# Side-chain swaps in a minibinder against a bacterial plasmid stabilization protein

The starting design was a 93-residue minibinder that laid its second and third helices, and the loop between them, against a mostly helical face of a bacterial plasmid stabilization protein.

Target sequence: MKIVFKESFVKRLENQLRFIAKDKPKAARKFKKDVLIKIKTIATNPYLYRKSIYFEDESIRDLIFRGYTIVYRITKKQIEVFGFVKYQEKSVD

Starting binder: QKKKKIKKMKFNLDLAGEEGAKEGATAEVEIEVSSDGVDEKQVEKIVKKYSKRLLYQILIKMLEQMDSDDDDGIFENVLKTMELLMKLIKKKQ

The two are predicted to dock like this:
Amino acid sequence: MKIVFKESFVKRLENQLRFIAKDKPKAARKFKKDVLIKIKTIATNPYLYRKSIYFEDESIRDLIFRGYTIVYRITKKQIEVFGFVKYQEKSVD
Amino acid sequence: QKKKKIKKMKFNLDLAGEEGAKEGATAEVEIEVSSDGVDEKQVEKIVKKYSKRLLYQILIKMLEQMDSDDDDGIFENVLKTMELLMKLIKKKQ
Repeated sequence: MKIVFKESFVKRLENQLRFIAKDKPKAARKFKKDVLIKIKTIATNPYLYRKSIYFEDESIRDLIFRGYTIVYRITKKQIEVFGFVKYQEKSVD
Repeated sequence: QKKKKIKKMKFNLDLAGEEGAKEGATAEVEIEVSSDGVDEKQVEKIVKKYSKRLLYQILIKMLEQMDSDDDDGIFENVLKTMELLMKLIKKKQ
């Protein structure tokens, strides 16, 4: 199943990578690599991760990674990755 | 000691949904990133040429290609190029 990254996710991930890279460019590289590898696991098993705590919709899932929640929606066509929030925050937009 | 590195990042943009675009139409985009710094002229040219929707496709594809070339200066300057691109997208009406 195809993964599509939404604009809101890309903006938040780039912001985080930019913060890390200012002091630790190699750590930023590793974080980016690890995040994208983890997200790719969704394509083989879209229901692998738990239902989102942010939405009352079984098609929206939360992938928790390194203190972040990556929020995605499962549709008939594709997986839409749209949220990237710190674990304690509720806003995903 | 320090040698200049150049990464050519090449993408196909999906033109579906652009006004006047044929089904399945694509555009090839090439971005050159150097270990020496950010080419601001190149970024300004790209922002002027493409719609906001296509510019966000470029951002996503740059993000995906960063892992394929883990050179020290290149990774940092890809992020800086993305940051400039995002800044200019916000200014674009």

Binder Ile60, Leu63 and Leu79 covered hydrophobic target residues, while Asp72 and Glu83 formed salt bridges with target arginines. All structures and binding outcomes here were computed, and none was measured in an assay.

Each variant was compared with the template, meaning the best design so far, and swaps carried forward only where stated.

## p.Leu63Lys

Binder Leu63, in helix 2, packed against target Leu13 and Lys32. Bearing lysine there, the binder was predicted to bind far less strongly. No reliable pose emerged, probably because a charge was costly to bury in this hydrophobic spot.

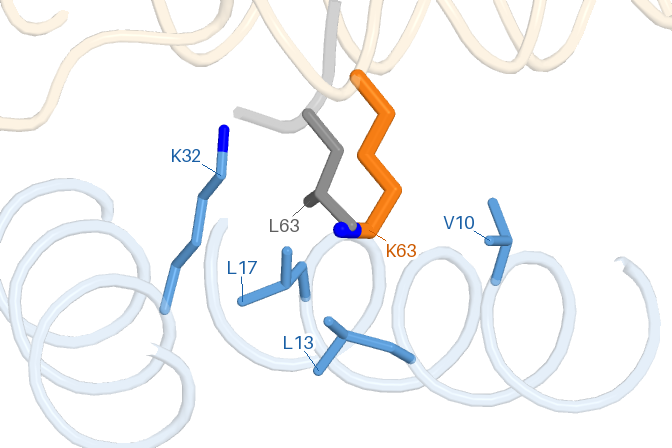
The p.Leu63Lys swap (old side chain gray, new orange) with target Val10, Leu13, Leu17 and Lys32 (blue). In every panel, a dashed line is a polar contact in that particular model; some don't hold up in repeat predictions, and the text doesn't count them.

## p.Asp70Gln and p.Asp72Glu

Both binder aspartates held target Arg29, Asp70 through a backbone hydrogen bond and Asp72 through a salt bridge. The computed verdict on the pair was unfavorable. Docking became uncertain although position 72 stayed acidic, and neither swap could be blamed alone.

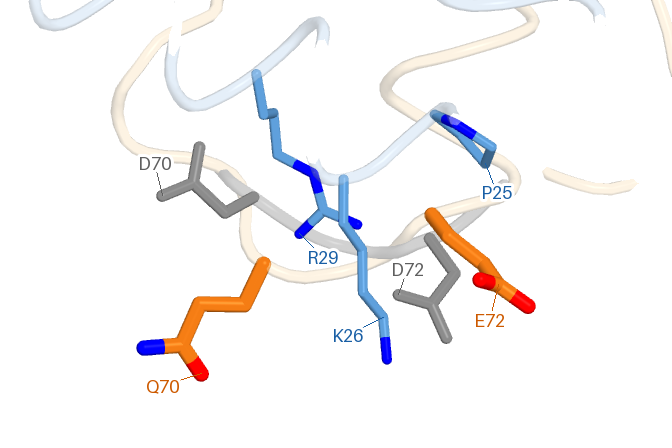
Swaps p.Asp70Gln and p.Asp72Glu on the earlier pose, near target Pro25, Lys26 and Arg29.

## p.Tyr56Lys

Binder Tyr56, in helix 2, hydrogen-bonded to target Glu7 and leaned on Glu7 and Lys11. Predicted affinity improved greatly with lysine, and this variant became the template. Lys56 formed a salt bridge with Glu7, suggesting that the carboxylate preferred a positive partner to a neutral hydroxyl.

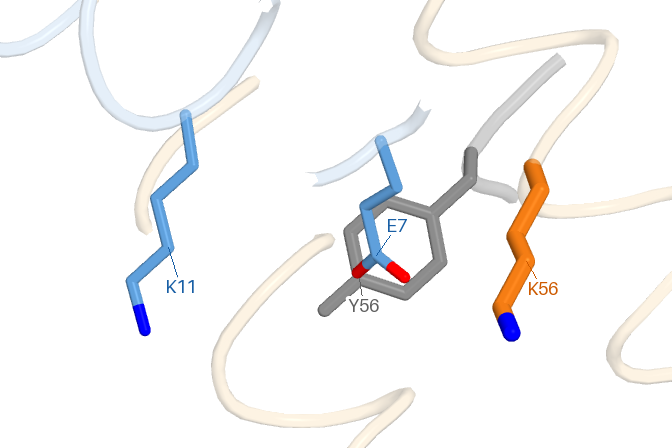
Swap p.Tyr56Lys beside target Glu7 and Lys11.

## p.Phe75Arg and p.Leu79Tyr

In helix 3, binder Phe75 rested on target Ala28 and Arg29, and Leu79 on target Glu14, Leu17 and Arg18. The double swap was predicted to be far looser than the template. It had no dependable pose. Charge repulsion at 75 or crowding at 79 could have been responsible.

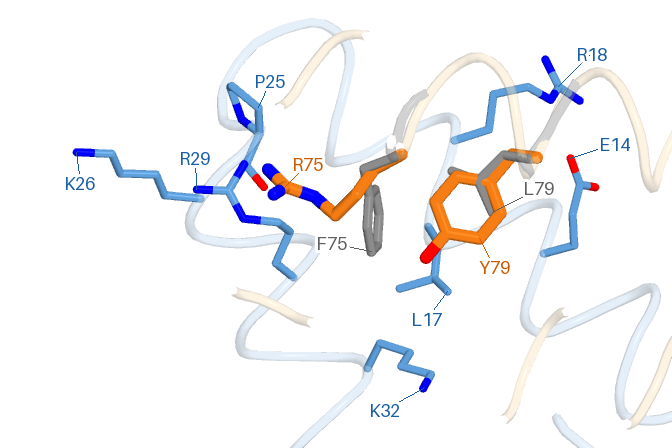
Swaps p.Phe75Arg and p.Leu79Tyr on the earlier pose, near target Leu17, Arg18 and Arg29.

## p.Ile60Gln

Binder Ile60 lay against Phe5 on a target strand. With glutamine, the binder was expected to bind much more weakly. Its placement was unresolved, plausibly because a polar amide made a poor cover for the aromatic ring.

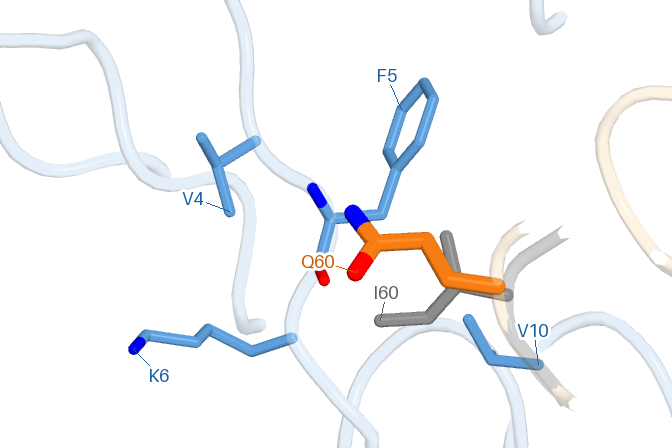
Swap p.Ile60Gln on the earlier pose, near target Phe5 and Val10.

## p.Leu79Phe

Binder Leu79 nestled among target Glu14, Leu17 and Arg18. For phenylalanine, the modelled verdict was strongly unfavorable. No convincing complex formed. Since the side chain remained hydrophobic, size or shape was the likely problem.

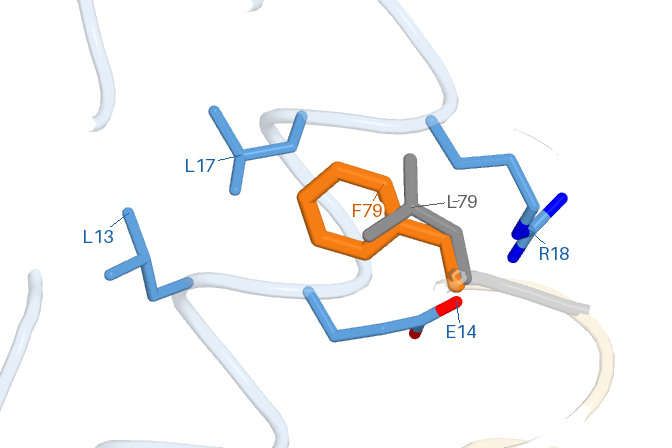
Swap p.Leu79Phe on the earlier pose, near target Glu14, Leu17 and Arg18.

## p.Ile58Leu and p.Glu76Val

Neither binder Ile58 in helix 2 nor Glu76 in helix 3 touched the target consistently. Predicted affinity improved, and both swaps entered the template. Leu58 still made no steady contact, while Val76 grazed target Ala21 and Pro25. Binder Ile60 picked up target Lys6 and Phe75 reached target Lys32, though other contacts lapsed. These shifts did not clearly explain the gain or assign it to either swap.

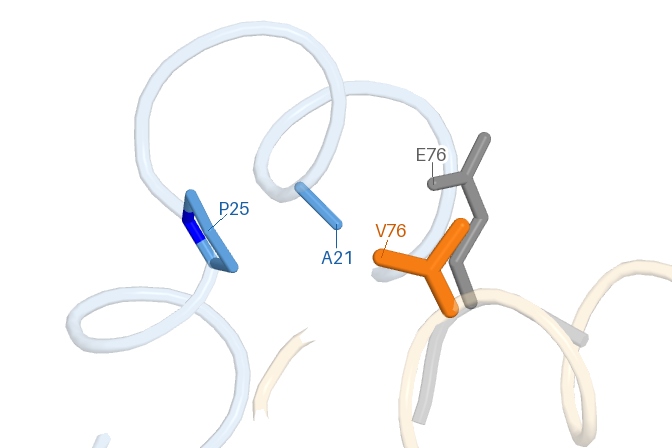
Swap p.Glu76Val beside target Ala21 and Pro25.

## p.Met66Ile

Binder Met66, in the loop, met target Lys32 through packing and a backbone hydrogen bond. Isoleucine was flagged as probably looser in the prediction. Both contacts survived, but others went, including binder Ser68 against target Lys33 and Phe75 against target Lys32. Branching near the backbone may have shifted the loop.

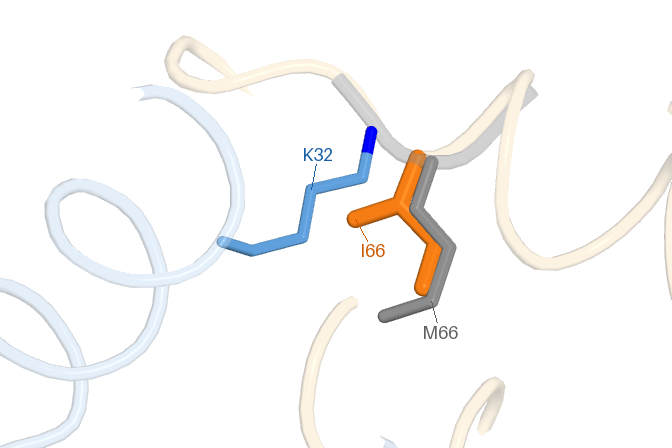
Swap p.Met66Ile beside target Lys32.

## p.Asp72Pro

Binder Asp72, in helix 3, touched target Pro25 and paired with Arg29. Bearing proline, the binder was predicted to bind far less strongly. No trustworthy pose remained. Proline removed the negative charge and may also have distorted the backbone.

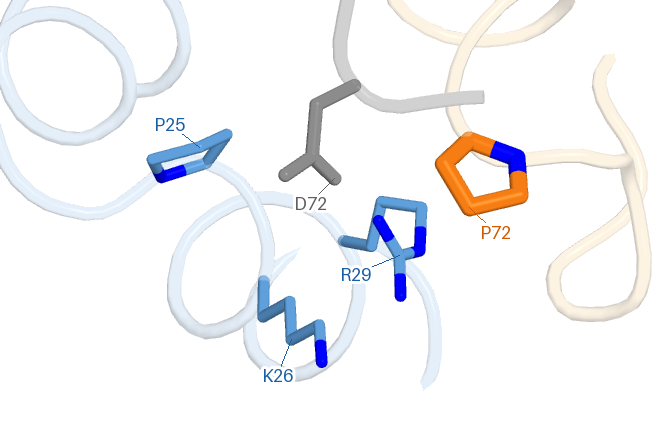
Swap p.Asp72Pro beside target Pro25, Lys26 and Arg29.

## p.Glu64Ile

Binder Glu64, in helix 2, sat against target Phe5. The computed verdict on isoleucine was favorable, and it joined the template. Ile64 kept that contact and added target Leu36, probably suiting this greasy patch better than a carboxylate had.

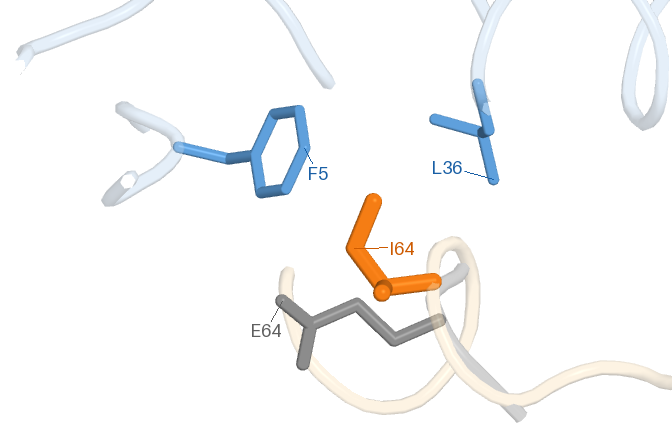
Swap p.Glu64Ile beside target Phe5 and Leu36.

## p.Ser68Gln and p.Asp72Met

Binder Ser68, in the loop, made a backbone hydrogen bond to target Arg29 and touched Lys33. Binder Asp72 bridged to Arg29 beside target Pro25 and Lys26. Predicted affinity declined steeply, and the pose became unreliable. Losing the salt bridge was a plausible cause, but the glutamine could have contributed.

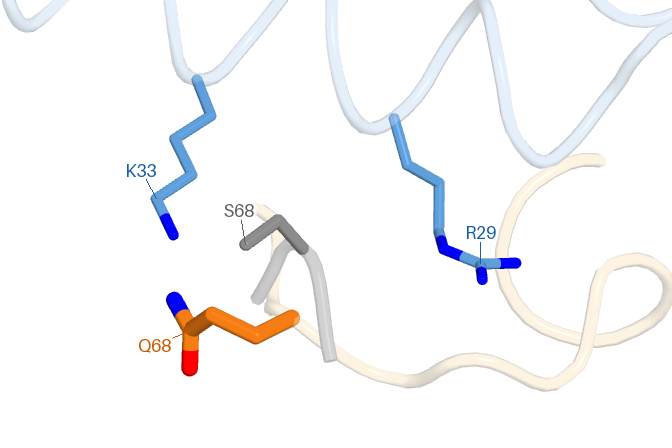
Swap p.Ser68Gln on the earlier pose, near target Arg29 and Lys33.

## p.Leu63Met

Binder Leu63 now packed against target Val10 and Leu13, with a backbone hydrogen bond to Lys32. Methionine was predicted to be about indistinguishable from the template. It kept those contacts and added packing with target Glu14, Leu17 and Lys32. Its greater flexibility may have offset the extra reach.

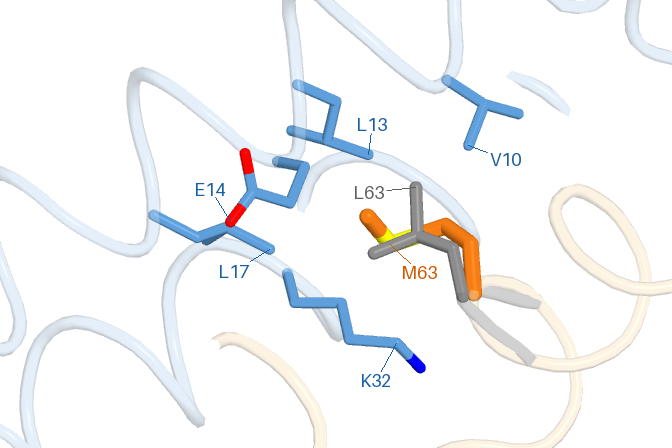
Swap p.Leu63Met among target Val10, Leu13, Glu14, Leu17 and Lys32.

## p.Leu59Phe

Binder Leu59, in helix 2, only brushed target Glu7, Val10 and Lys11. With phenylalanine, modelled binding strength was essentially unchanged. The ring packed against all three, but binder Met86 traded target Lys11 and Glu14 for Glu7, and binder Lys90 approached the like-charged Lys11. Gains and losses may have cancelled.

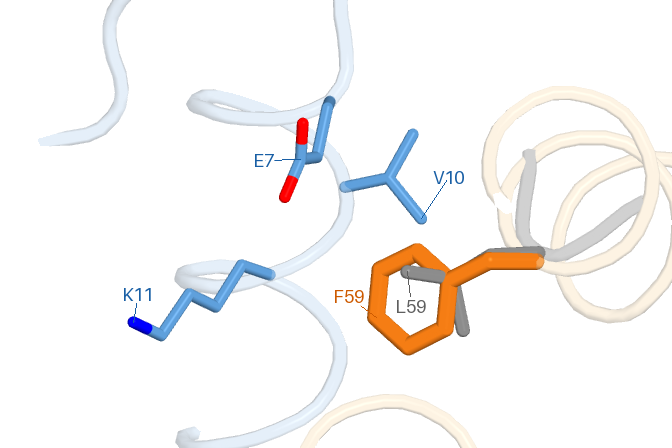
Swap p.Leu59Phe beside target Glu7, Val10 and Lys11.

## p.Glu83Trp

Binder Glu83, in helix 3, packed against target Arg18 and formed a salt bridge with it. The predicted verdict on tryptophan was neutral. Only the packing remained, so a broad ring against arginine perhaps compensated for the lost charge pair.

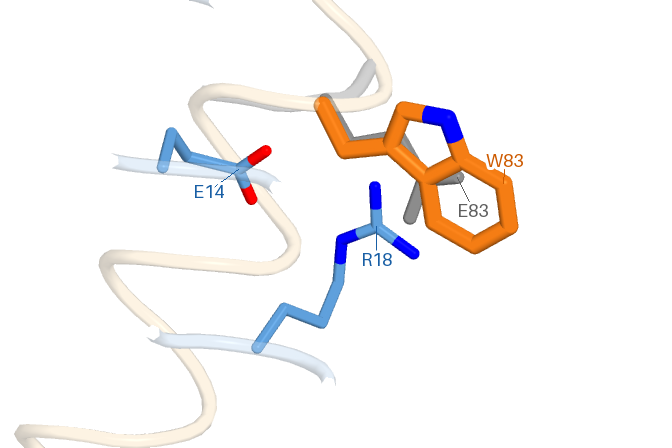
Swap p.Glu83Trp beside target Glu14 and Arg18.

## p.Leu79Glu

In this template, binder Leu79 contacted target Leu17 and Arg18. Computed affinity fell sharply with glutamate, leaving no credible pose. Burying a charge against Leu17 probably cost more than the nearby arginine could repay.

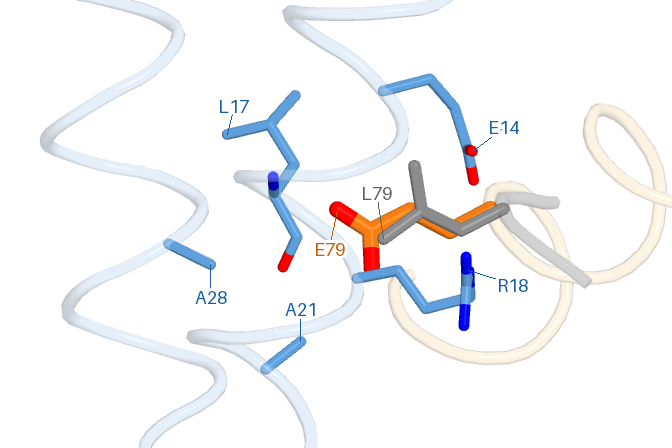
Swap p.Leu79Glu near target Glu14, Leu17 and Arg18.

## p.Lys56Met

Binder Lys56 held the salt bridge to target Glu7. Methionine was predicted to be far looser. It still packed against Glu7 without the bridge, while binder Ile60 lost target Lys6 and Glu7, and Ile64 lost target Leu36. Since methionine resembles lysine in shape, and neutral tyrosine had also fared worse, charge was the likely key.

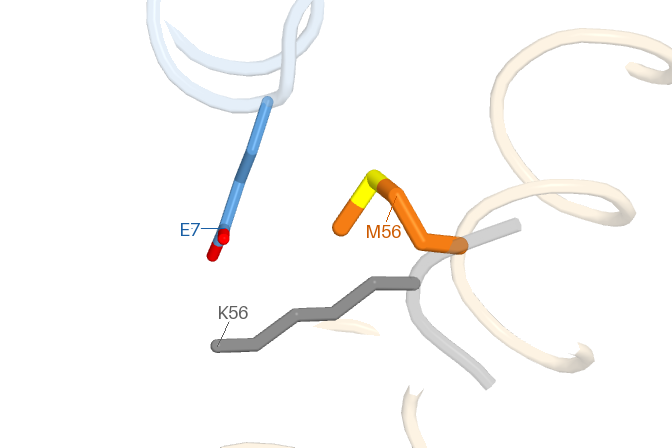
Swap p.Lys56Met beside target Glu7.

## p.Leu63Tyr and p.Asp72Ser

Binder Leu63 covered target Val10 and Leu13, and Asp72 paired with target Arg29. Bearing both swaps, the binder was expected to bind much less strongly. It could not be placed with confidence. The bulky ring, the missing charge or both may have been at fault.

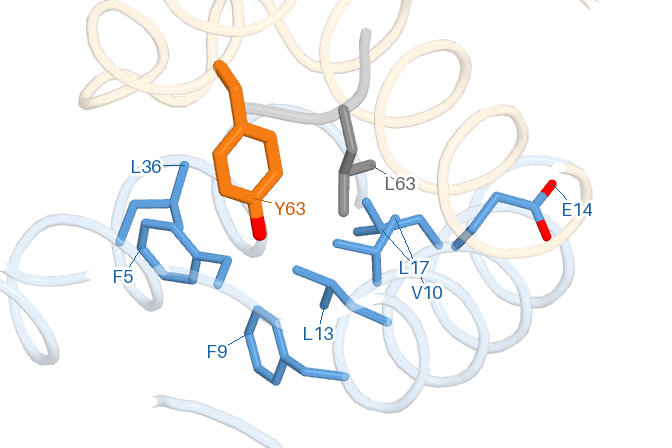
Swap p.Leu63Tyr on the earlier pose, near target Val10, Leu13 and Leu17.

## p.Asp72Ile

Binder Asp72 lay against target Pro25 and Lys26 while bridging to Arg29. The computed verdict on isoleucine was heavily unfavorable. The binder adopted a different pose, with Ile72 on target Leu17 and Arg18, suggesting that the aspartate had helped set its alignment.

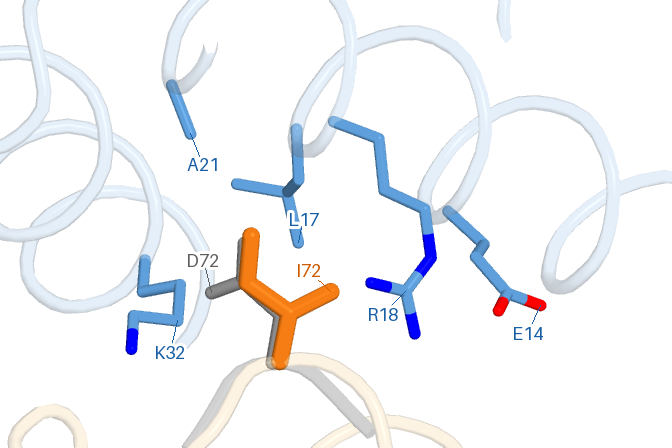
Swap p.Asp72Ile near target Leu17 and Arg18, with the old binder laid onto the new pose.

## p.Leu63Val and p.Met86Ile

Binder Leu63 touched target Val10 and Leu13, while Met86 in helix 3 touched target Lys11 and Glu14. Predicted affinity declined. Val63 no longer reached Leu13, nor Ile86 Glu14. Shorter side chains probably loosened the packing, though their effects were not separated.

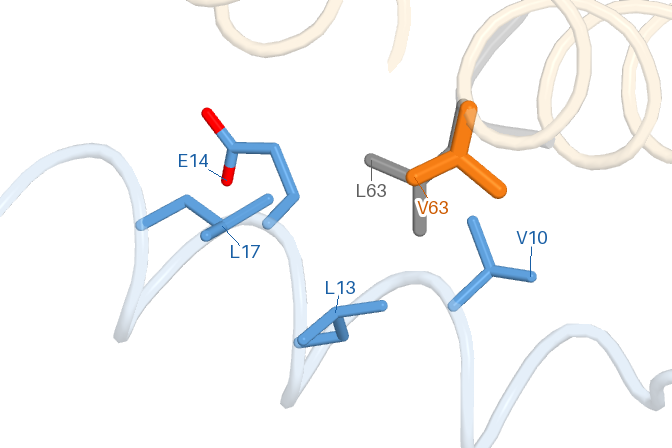
Swap p.Leu63Val near target Val10 and Leu13.

## The design with p.Tyr56Lys, p.Ile58Leu, p.Glu64Ile and p.Glu76Val

The best design overall carried these four swaps. It was predicted to bind far better than the start, with a confidently modelled interface.

Final binder: QKKKKIKKMKFNLDLAGEEGAKEGATAEVEIEVSSDGVDEKQVEKIVKKYSKRLLKQLLIKMLIQMDSDDDDGIFVNVLKTMELLMKLIKKKQ

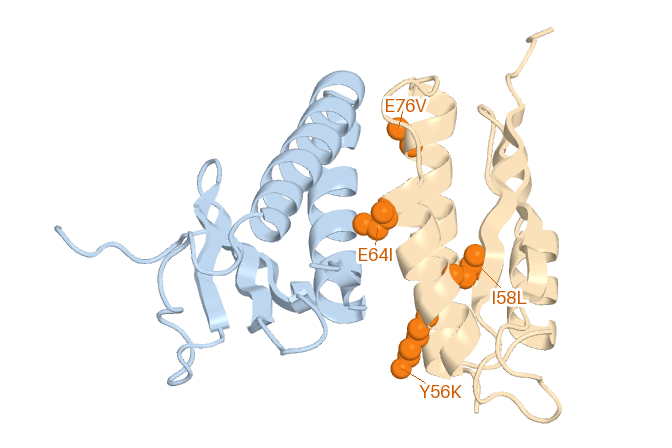
The final complex, with the target pale blue, the binder pale orange and side chains differing from the start as orange spheres.

## What this target wanted from a binder

The predictions favored a hydrophobic center flanked by two charge pairs, binder Lys56 with target Glu7 and binder Asp72 with target Arg29. Every variant that replaced Asp72 fared worse, whereas the salt bridge from binder Glu83 could give way to tryptophan packing.

In the center, they favored isoleucines at binder positions 60 and 64 over target Phe5, leucine or methionine at 63 over target Val10 and Leu13, and leucine at 79 against target Leu17. Methionine beat isoleucine at 66, in the loop that hydrogen-bonded to target Arg29 and Lys32. Binder Leu58, Phe75, Val76 and Met86 were reasonable to keep, though none was tested alone.

The changes to avoid were charged or polar side chains in the hydrophobic center, aromatic rings at binder position 79, and loss of the charge at 56 or 72. Extra contacts alone, as at binder positions 59 and 63, did not ensure tighter predicted binding.